Side-chain substitutions in a minibinder against SpoVG

The target was the putative septation protein SpoVG: MEVTDVRLRRVNTEGRMRAIASITLDGEFVVHDIRVIDGNNGLFVAMPSKRTPDGEFRDIAHPINSNHRGKIQDAVLAEYHRLGEVEVEFEEAGAS

The starting binder was an 86-residue helical miniprotein: SMLRRMMLYIINDAFQVYIDLVKEDGGLTSRKSFLRHGERIFDDYAHVQIRKAGSAALARNKRRMKRVLLRMLRREYRRMARELNQ

The predicted pose of the binder on its target:
């Protein structure tokens, strides 16, 4: 299983959420609502979950071994940082 | 020991991060959902922390850390639920 695409939007909230992402697996399957979370010691990637209208928590999708979890987290965080770098370059170009 | 201190650090951090997320996401769910959600957040959080530490010993103890965290979350759920019903 390989992550073949990441689509990510950075968010600016007062809470811990920093981005929302979708990933494509093996060019064939998309998982939505993956979140980048600001932990106390750096960012991590939370798998999608949903609070239902009746107040229950529902799992959507998650890896069942650490190798696949690592591939997903690495790909999502790489895209997060890449978009952050693009934003910095845009602002610096505007300032010069 | 070093391992024990690192485990307790990860457990306490995961607890704090998860409780903050619960409050941000609209508050307390049922107890079953609260514990299941906490387990999922721990899996994601602990992966990053264990990898940063580069410690096979931490990785081998992931289930133990999760068990301790869930015990803490059961106790915290009772406290939070009691406050809402007052």
């Amino acid at each position: 299983m390989e992550v073949t695409d990441v689509r990510l939007r950075r968010v600016n909230t007062e809470g811990r959420m920093r981005a929302i992402a979708s990933i494509t697996l093996d060019g064939e399957f998309v998982v939505h609502d993956i979140r980048v979370i600001d932990g106390n010691n750096g960012l991590f990637v939370a798998m999608p979950s949903k609070r239902t209208p009746d107040g229950e928590f529902r799992d959507i999708a998650h890896p069942i071994n650490s190798n696949h979890r690592g591939k997903i987290q690495d790909a999502v965080l790489a895209e997060y940082h890449r978009l952050g770098e693009v934003e910095v370059e845009f602002e610096e170009a505007g300032a010069s | 020991s070093m391992l024990r201190r690192m485990m307790l650090y990860i457990i306490n951090d995961a607890f704090q991060v998860y409780i903050d997320l619960v409050k941000e996401d609209g508050g307390l769910t049922s107890r079953k959902s609260f514990l299941r959600h906490g387990e999922r957040i721990f899996d994601d959080y602990a992966h990053v922390q264990i990898r940063k530490a580069g410690s096979a010993a931490l990785a081998r103890n992931k289930r133990r850390m999760k068990r301790v965290l869930l015990r803490m979350l059961r106790r915290e759920y009772r406290r939070m639920a009691r406050e809402l019903n007052q």

The site spanned the target's strand residues Phe44 and Phe57, loops bearing Arg16 and Asn41, and a helical stretch from Ser66 to Asp74. The binder met it mainly through its first two helices and their connecting loop. All structures and binding effects were computed, not measured. Each variant was built on the incumbent, the best design so far, and compared with it.

R40N + V48F changed binder Arg40, which touched target Phe57 and His62 and paired with Asp59, and binder Val48, which rested on target Phe44. In silico, the pair lowered affinity. Phe48 still met Phe44, but Asn40 kept only Phe57, so the missing salt bridge may have contributed.

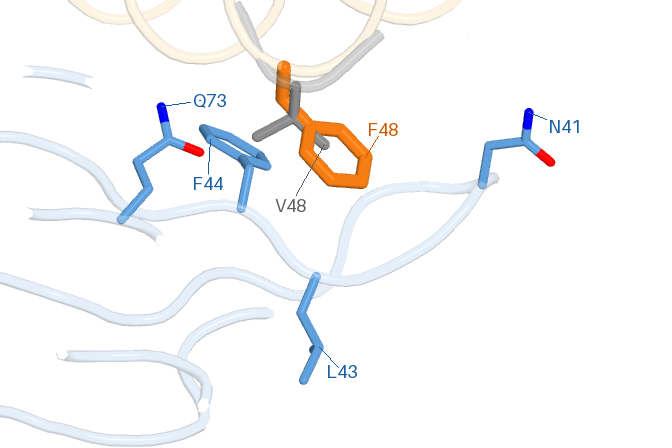
V48F near target Phe44 and Gln73, with the old side chain gray, the new one orange and target residues blue. Here and below, any dashes link polar atoms that lie close in one sampled model; some don't hold up in repeat predictions, and the text doesn't count them.

D25E lengthened binder Asp25, which paired with target Arg35 and hydrogen-bonded through its backbone to target Arg51. The variant was expected to bind about as well as the incumbent. Glutamate kept both interactions, suggesting room for either acid, but was not retained.

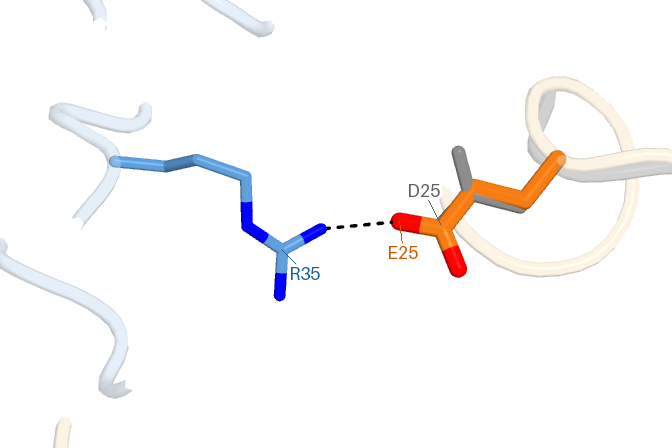
D25E beside target Arg35.

V17Q replaced binder Val17, which lay against target Arg16 and Phe44. Modelling suggested that this hurt binding badly. No reliable pose emerged; a long, polar side chain probably suited this close-packed spot poorly.

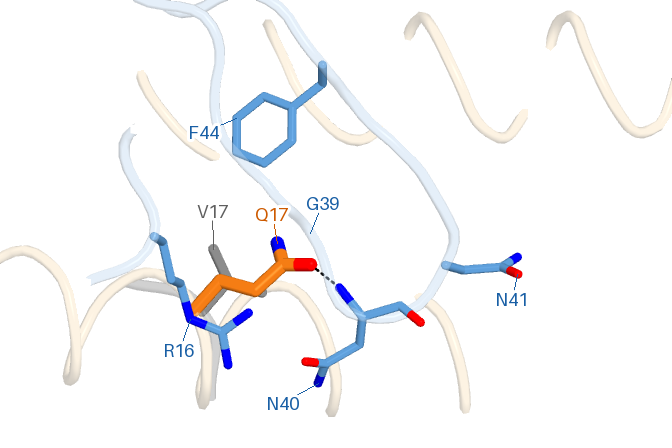
V17Q near target Arg16, Asn40 and Phe44.

V17I + L28M + S33A altered the same valine, binder Leu28, whose backbone bonded to target Arg51, and binder Ser33, which hydrogen-bonded to target Glu56 and the Phe57 backbone. The predictions left this binder less able to bind. Ile17 added target Gly39 and Met28 kept the backbone bond, but Ala33 lost both hydrogen bonds, a plausible cost.

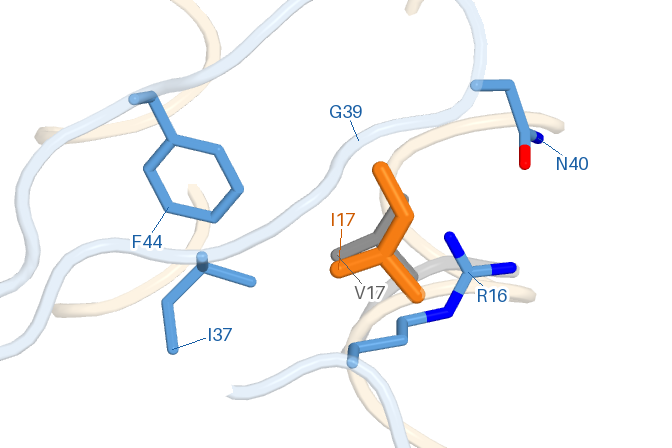
V17I among target Arg16, Gly39 and Phe44.

V48T put a hydroxyl on binder Val48, a neighbour of target Phe44. The modelled variant bound less strongly. Thr48 kept Phe44 and hydrogen-bonded to target Gln73, but that apparently did not repay the added polarity beside an aromatic ring.

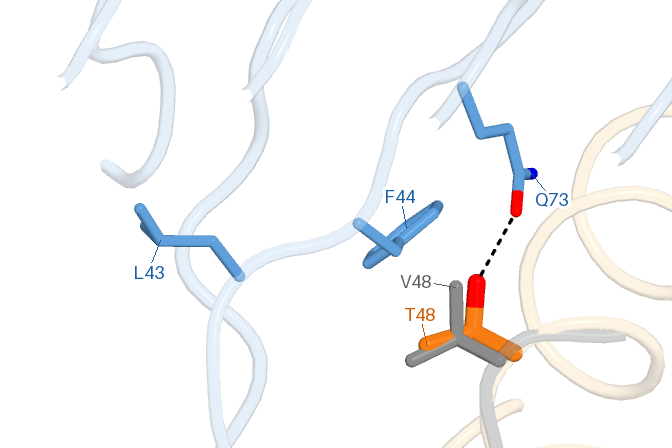
V48T beside target Phe44 and Gln73.

S30A + D44N + Q49R changed binder Ser30, bonded to target Glu56; binder Gln49, which grazed target Asn41; and binder Asp44, which lay along target residues 44–46, bonded to Gln73 and the Met47 backbone, and paired with Arg69. In silico, affinity fell sharply. The pose was uncertain, and neutralizing the well-connected Asp44 was one possible cause.

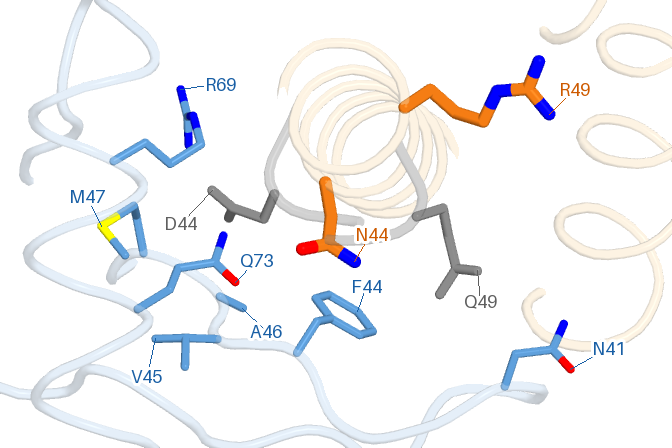
D44N and Q49R, overlaid on the incumbent's pose, near target Asn41, Met47 and Arg69.

D25G + D44E + K52Y replaced those two binder aspartates and binder Lys52, which bonded to the target's Asn41 backbone. The variant was predicted to bind far less tightly. It found no dependable placement. Glutamate preserved the charge at 44, so length may matter there, although either other substitution could have been responsible.

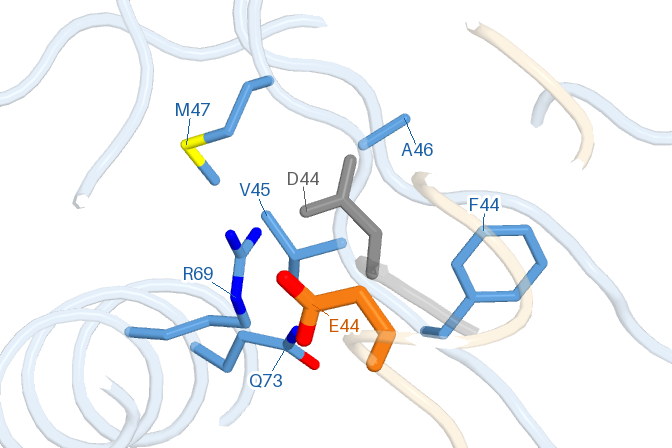
D44E, overlaid on the incumbent's pose, near target Phe44, Met47 and Arg69.

T29I + S33R changed binder Thr29, against target Arg51 and Gly55, and binder Ser33, bonded to target Glu56 and Phe57. The calculation indicated serious harm to binding. The binding mode was unresolved; arginine may have been too bulky for the serine's place.

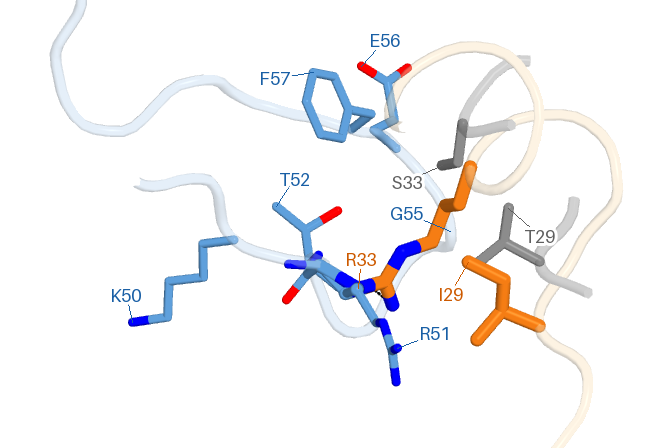
T29I and S33R near target Arg51, Glu56 and Phe57.

Y45F removed the hydroxyl from binder Tyr45, which leaned on target Phe44. This was predicted to leave the binder better able to bind, and it became the incumbent. Phe45 kept Phe44 and, along with binder Val17, now touched target Gly39. Shedding a hydroxyl that made no bond to the target probably allowed closer packing.

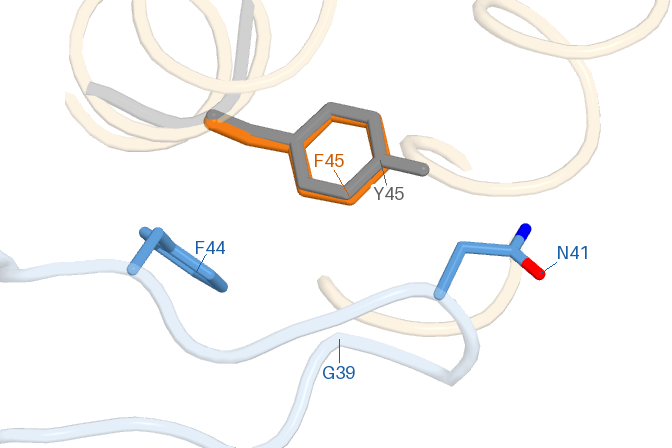
Y45F near target Gly39, Asn41 and Phe44.

F45I exchanged that new binder ring, set against target Gly39 and Phe44, for a branched chain. In the model, the variant bound less strongly. Ile45 reached only Phe44, suggesting that the ring's size and shape mattered as well as its hydrophobicity.

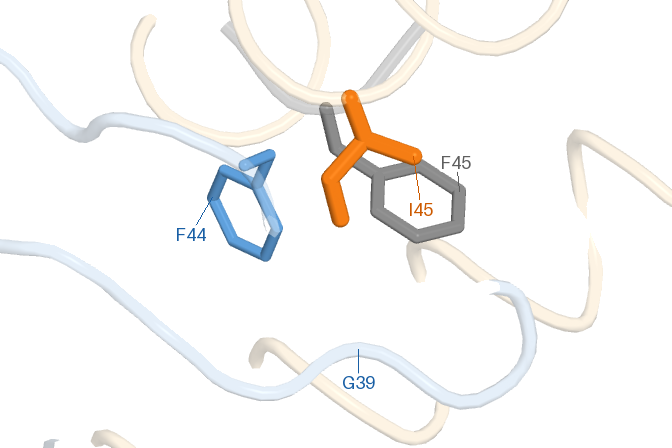
F45I beside target Gly39 and Phe44.

R40Q + I41E changed binder Arg40, against target Asp59 and His62, and binder Ile41, against target Phe44. In silico, the pair greatly lowered affinity. The binder shifted pose, with Glu41 pairing with target Arg16 and Gln40 making no lasting contact. Placing a charge on the Phe44 patch while removing the Asp59 salt bridge likely disfavored the original arrangement.

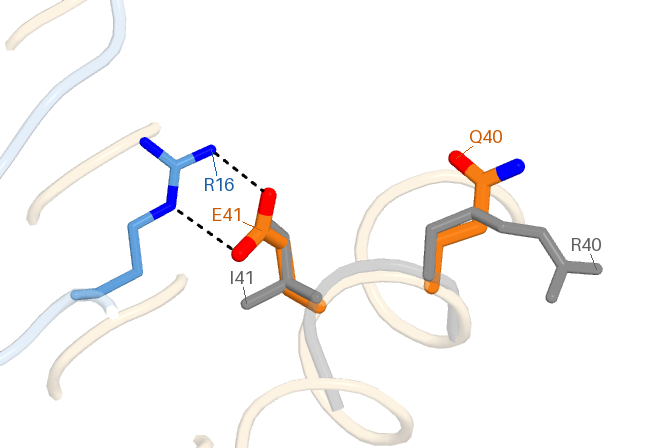
R40Q and I41E with target Arg16, the incumbent overlaid on the variant's pose.

V17I + H47F changed binder Val17, touching target Arg16, Gly39 and Phe44, and binder His47, touching target Ser66, Arg69 and Gly70. The variant was expected to bind more tightly, and both substitutions were carried forward. Ile17 kept the same partners, while Phe47 added target Gln73. The larger nonpolar ring may have covered the target helix better, though its effect was not isolated.

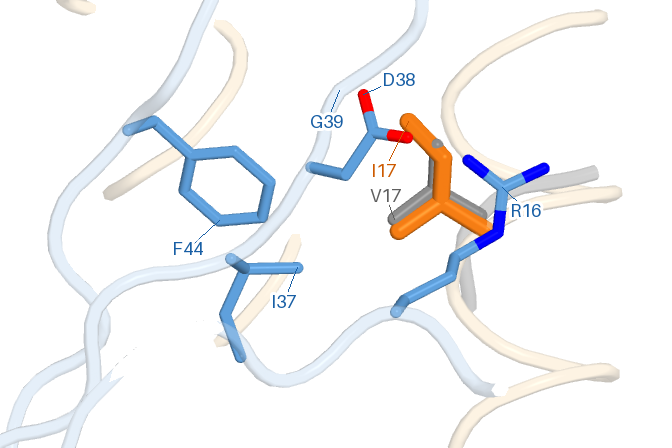
V17I among target Arg16, Gly39 and Phe44.

I17E + G26N + D44H replaced that binder isoleucine, binder Gly26, whose backbone bonded to target Arg51, and binder Asp44, the partner of target Arg69. Modelling suggested severe damage to binding. No trustworthy pose formed, echoing the earlier variants with a long polar residue at 17 or a replacement at 44.

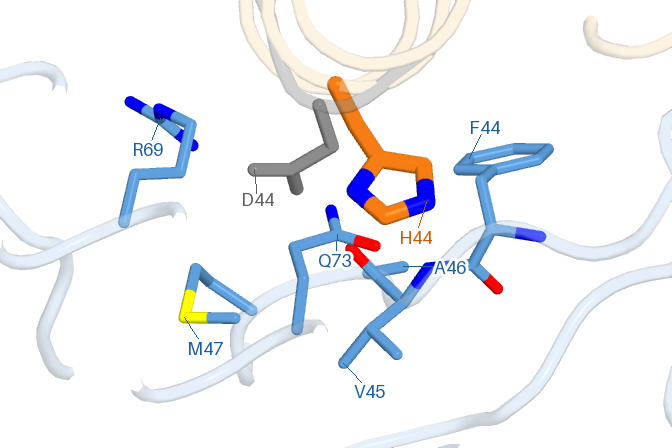
D44H, overlaid on the incumbent's pose, near target Phe44, Met47 and Arg69.

R40Q + R51N removed the binder arginines that paired with target Asp59 and Asp74, respectively. The binder was predicted to be less able to bind. Gln40 touched target Phe57 and bonded to the Pro48 backbone, while Asn51 had no stable partner. These neutral contacts apparently could not replace two salt bridges.

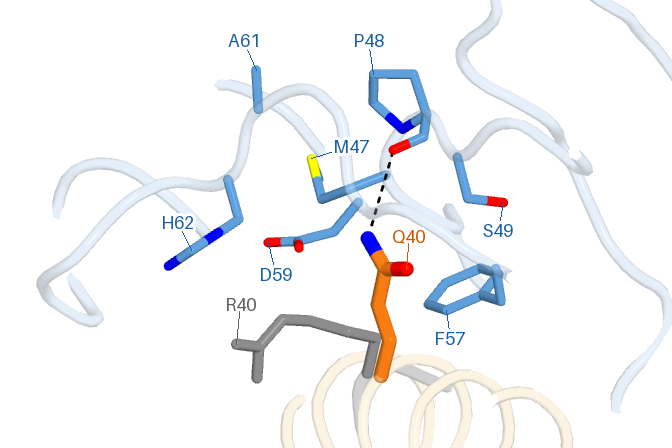
R40Q near target Pro48, Phe57 and Asp59.

I17T + V22F + L28M changed binder Ile17, against target Arg16, Gly39 and Phe44; binder Val22, which had no regular partner; and binder Leu28, which only brushed target Arg51. The modelled variant bound more strongly and became the incumbent. Thr17 gave up Gly39 but hydrogen-bonded to Arg16, Phe22 reached target Phe57, and the Met28 backbone bonded to Arg51. Together these seemingly outweighed losses that included binder Asp25's salt bridge to target Arg35.

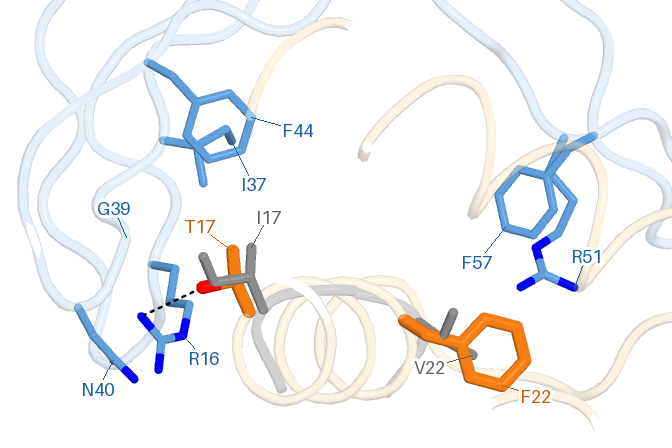
I17T and V22F near target Arg16, Phe44 and Phe57.

T17I + H37R + F45Y changed binder Thr17, bonded to target Arg16, and binder His37 and Phe45, resting on target Phe57 and Phe44, respectively. In silico, affinity dropped steeply. All three still packed against the target, but the bond from 17 to Arg16 vanished, as did binder Asp13's bonds to the target's Asn40 and Asn41 backbone. These losses may explain part of the drop.

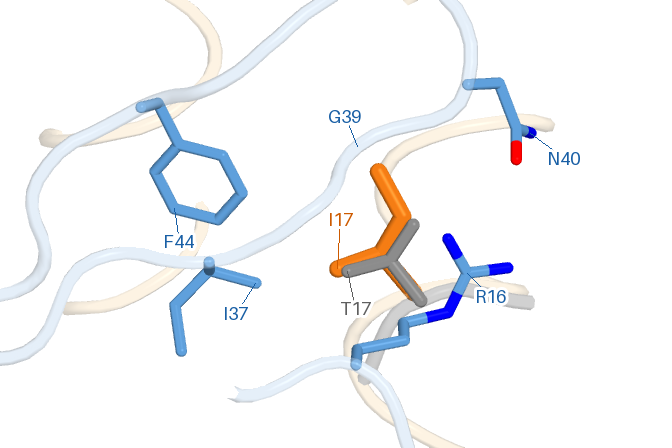
T17I among target Arg16, Gly39 and Phe44.

D25L + F47V + K52D replaced binder Asp25, now paired with target Arg51; binder Phe47, spread over the target helix; and binder Lys52, bonded to the target's Asn41 backbone. The variant was expected to bind much less tightly. Leu25 could not form the salt bridge, Val47 reached only target Arg69, and Asp52 lost contact, so the cost was probably shared.

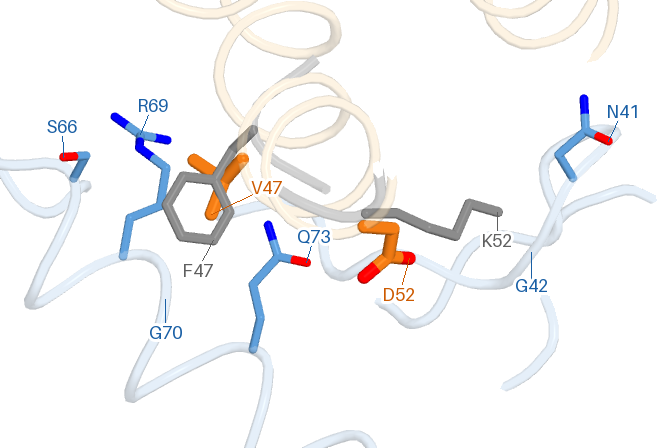
F47V and K52D near target Asn41, Ser66 and Arg69.

Y9N + F45Y + F47K changed three binder rings, which lay against target Asn41, Phe44 and the helix around Arg69, respectively. The calculation pointed to a large loss of binding. Asn9 lost contact, and Tyr45 restored the previously disfavored hydroxyl. Lys47 hydrogen-bonded to target Ser66 but gave up Gly70 and Gln73, and its charge may have sat poorly beside Arg69.

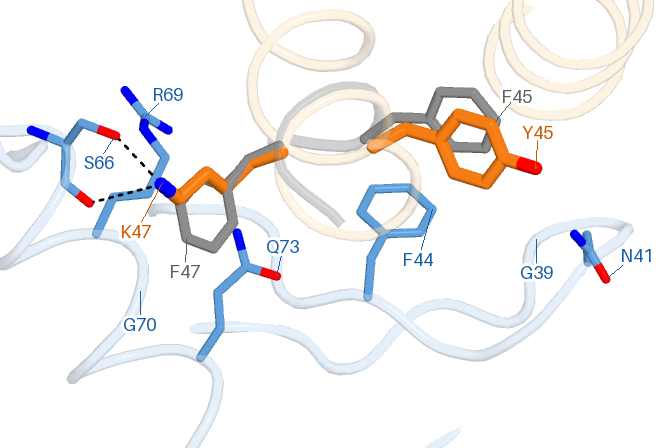
F45Y and F47K near target Phe44, Ser66 and Arg69.

The best design carried V17T + V22F + L28M + Y45F + H47F and was predicted to bind far better than the start, with a confidently modelled interface: SMLRRMMLYIINDAFQTYIDLFKEDGGMTSRKSFLRHGERIFDDFAFVQIRKAGSAALARNKRRMKRVLLRMLRREYRRMARELNQ

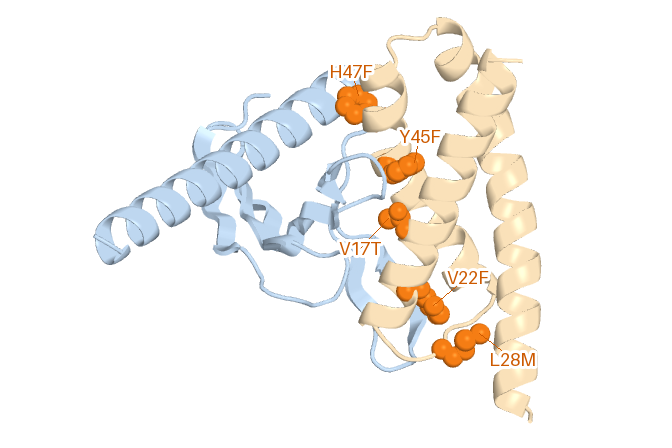
The final complex, with the target pale blue, the binder pale orange and the substituted side chains as orange spheres.

The predictions favor nonpolar cover for target Phe44, supplied by binder Ile41, Val48 and Phe45, with phenylalanine preferred at 45 to tyrosine or isoleucine. They favor a compact, branched residue at binder position 17, where threonine can also bond to target Arg16. Binder Phe22 against target Phe57 and binder Phe47 along the target helix appear useful, though each arrived with other substitutions.

Around this packing, the predictions favor keeping binder Asp44 for target Arg69 and the Met47 backbone, binder Arg40 and Arg51 for target Asp59 and Asp74, an acid at binder position 25, and binder Ser33 beside target Glu56 and Phe57. Much of that evidence comes from combined substitutions. They argue against long polar residues at 17, added polarity at 41, 45 or 48, and trading salt bridges or broad ring contacts for a stray hydrogen bond.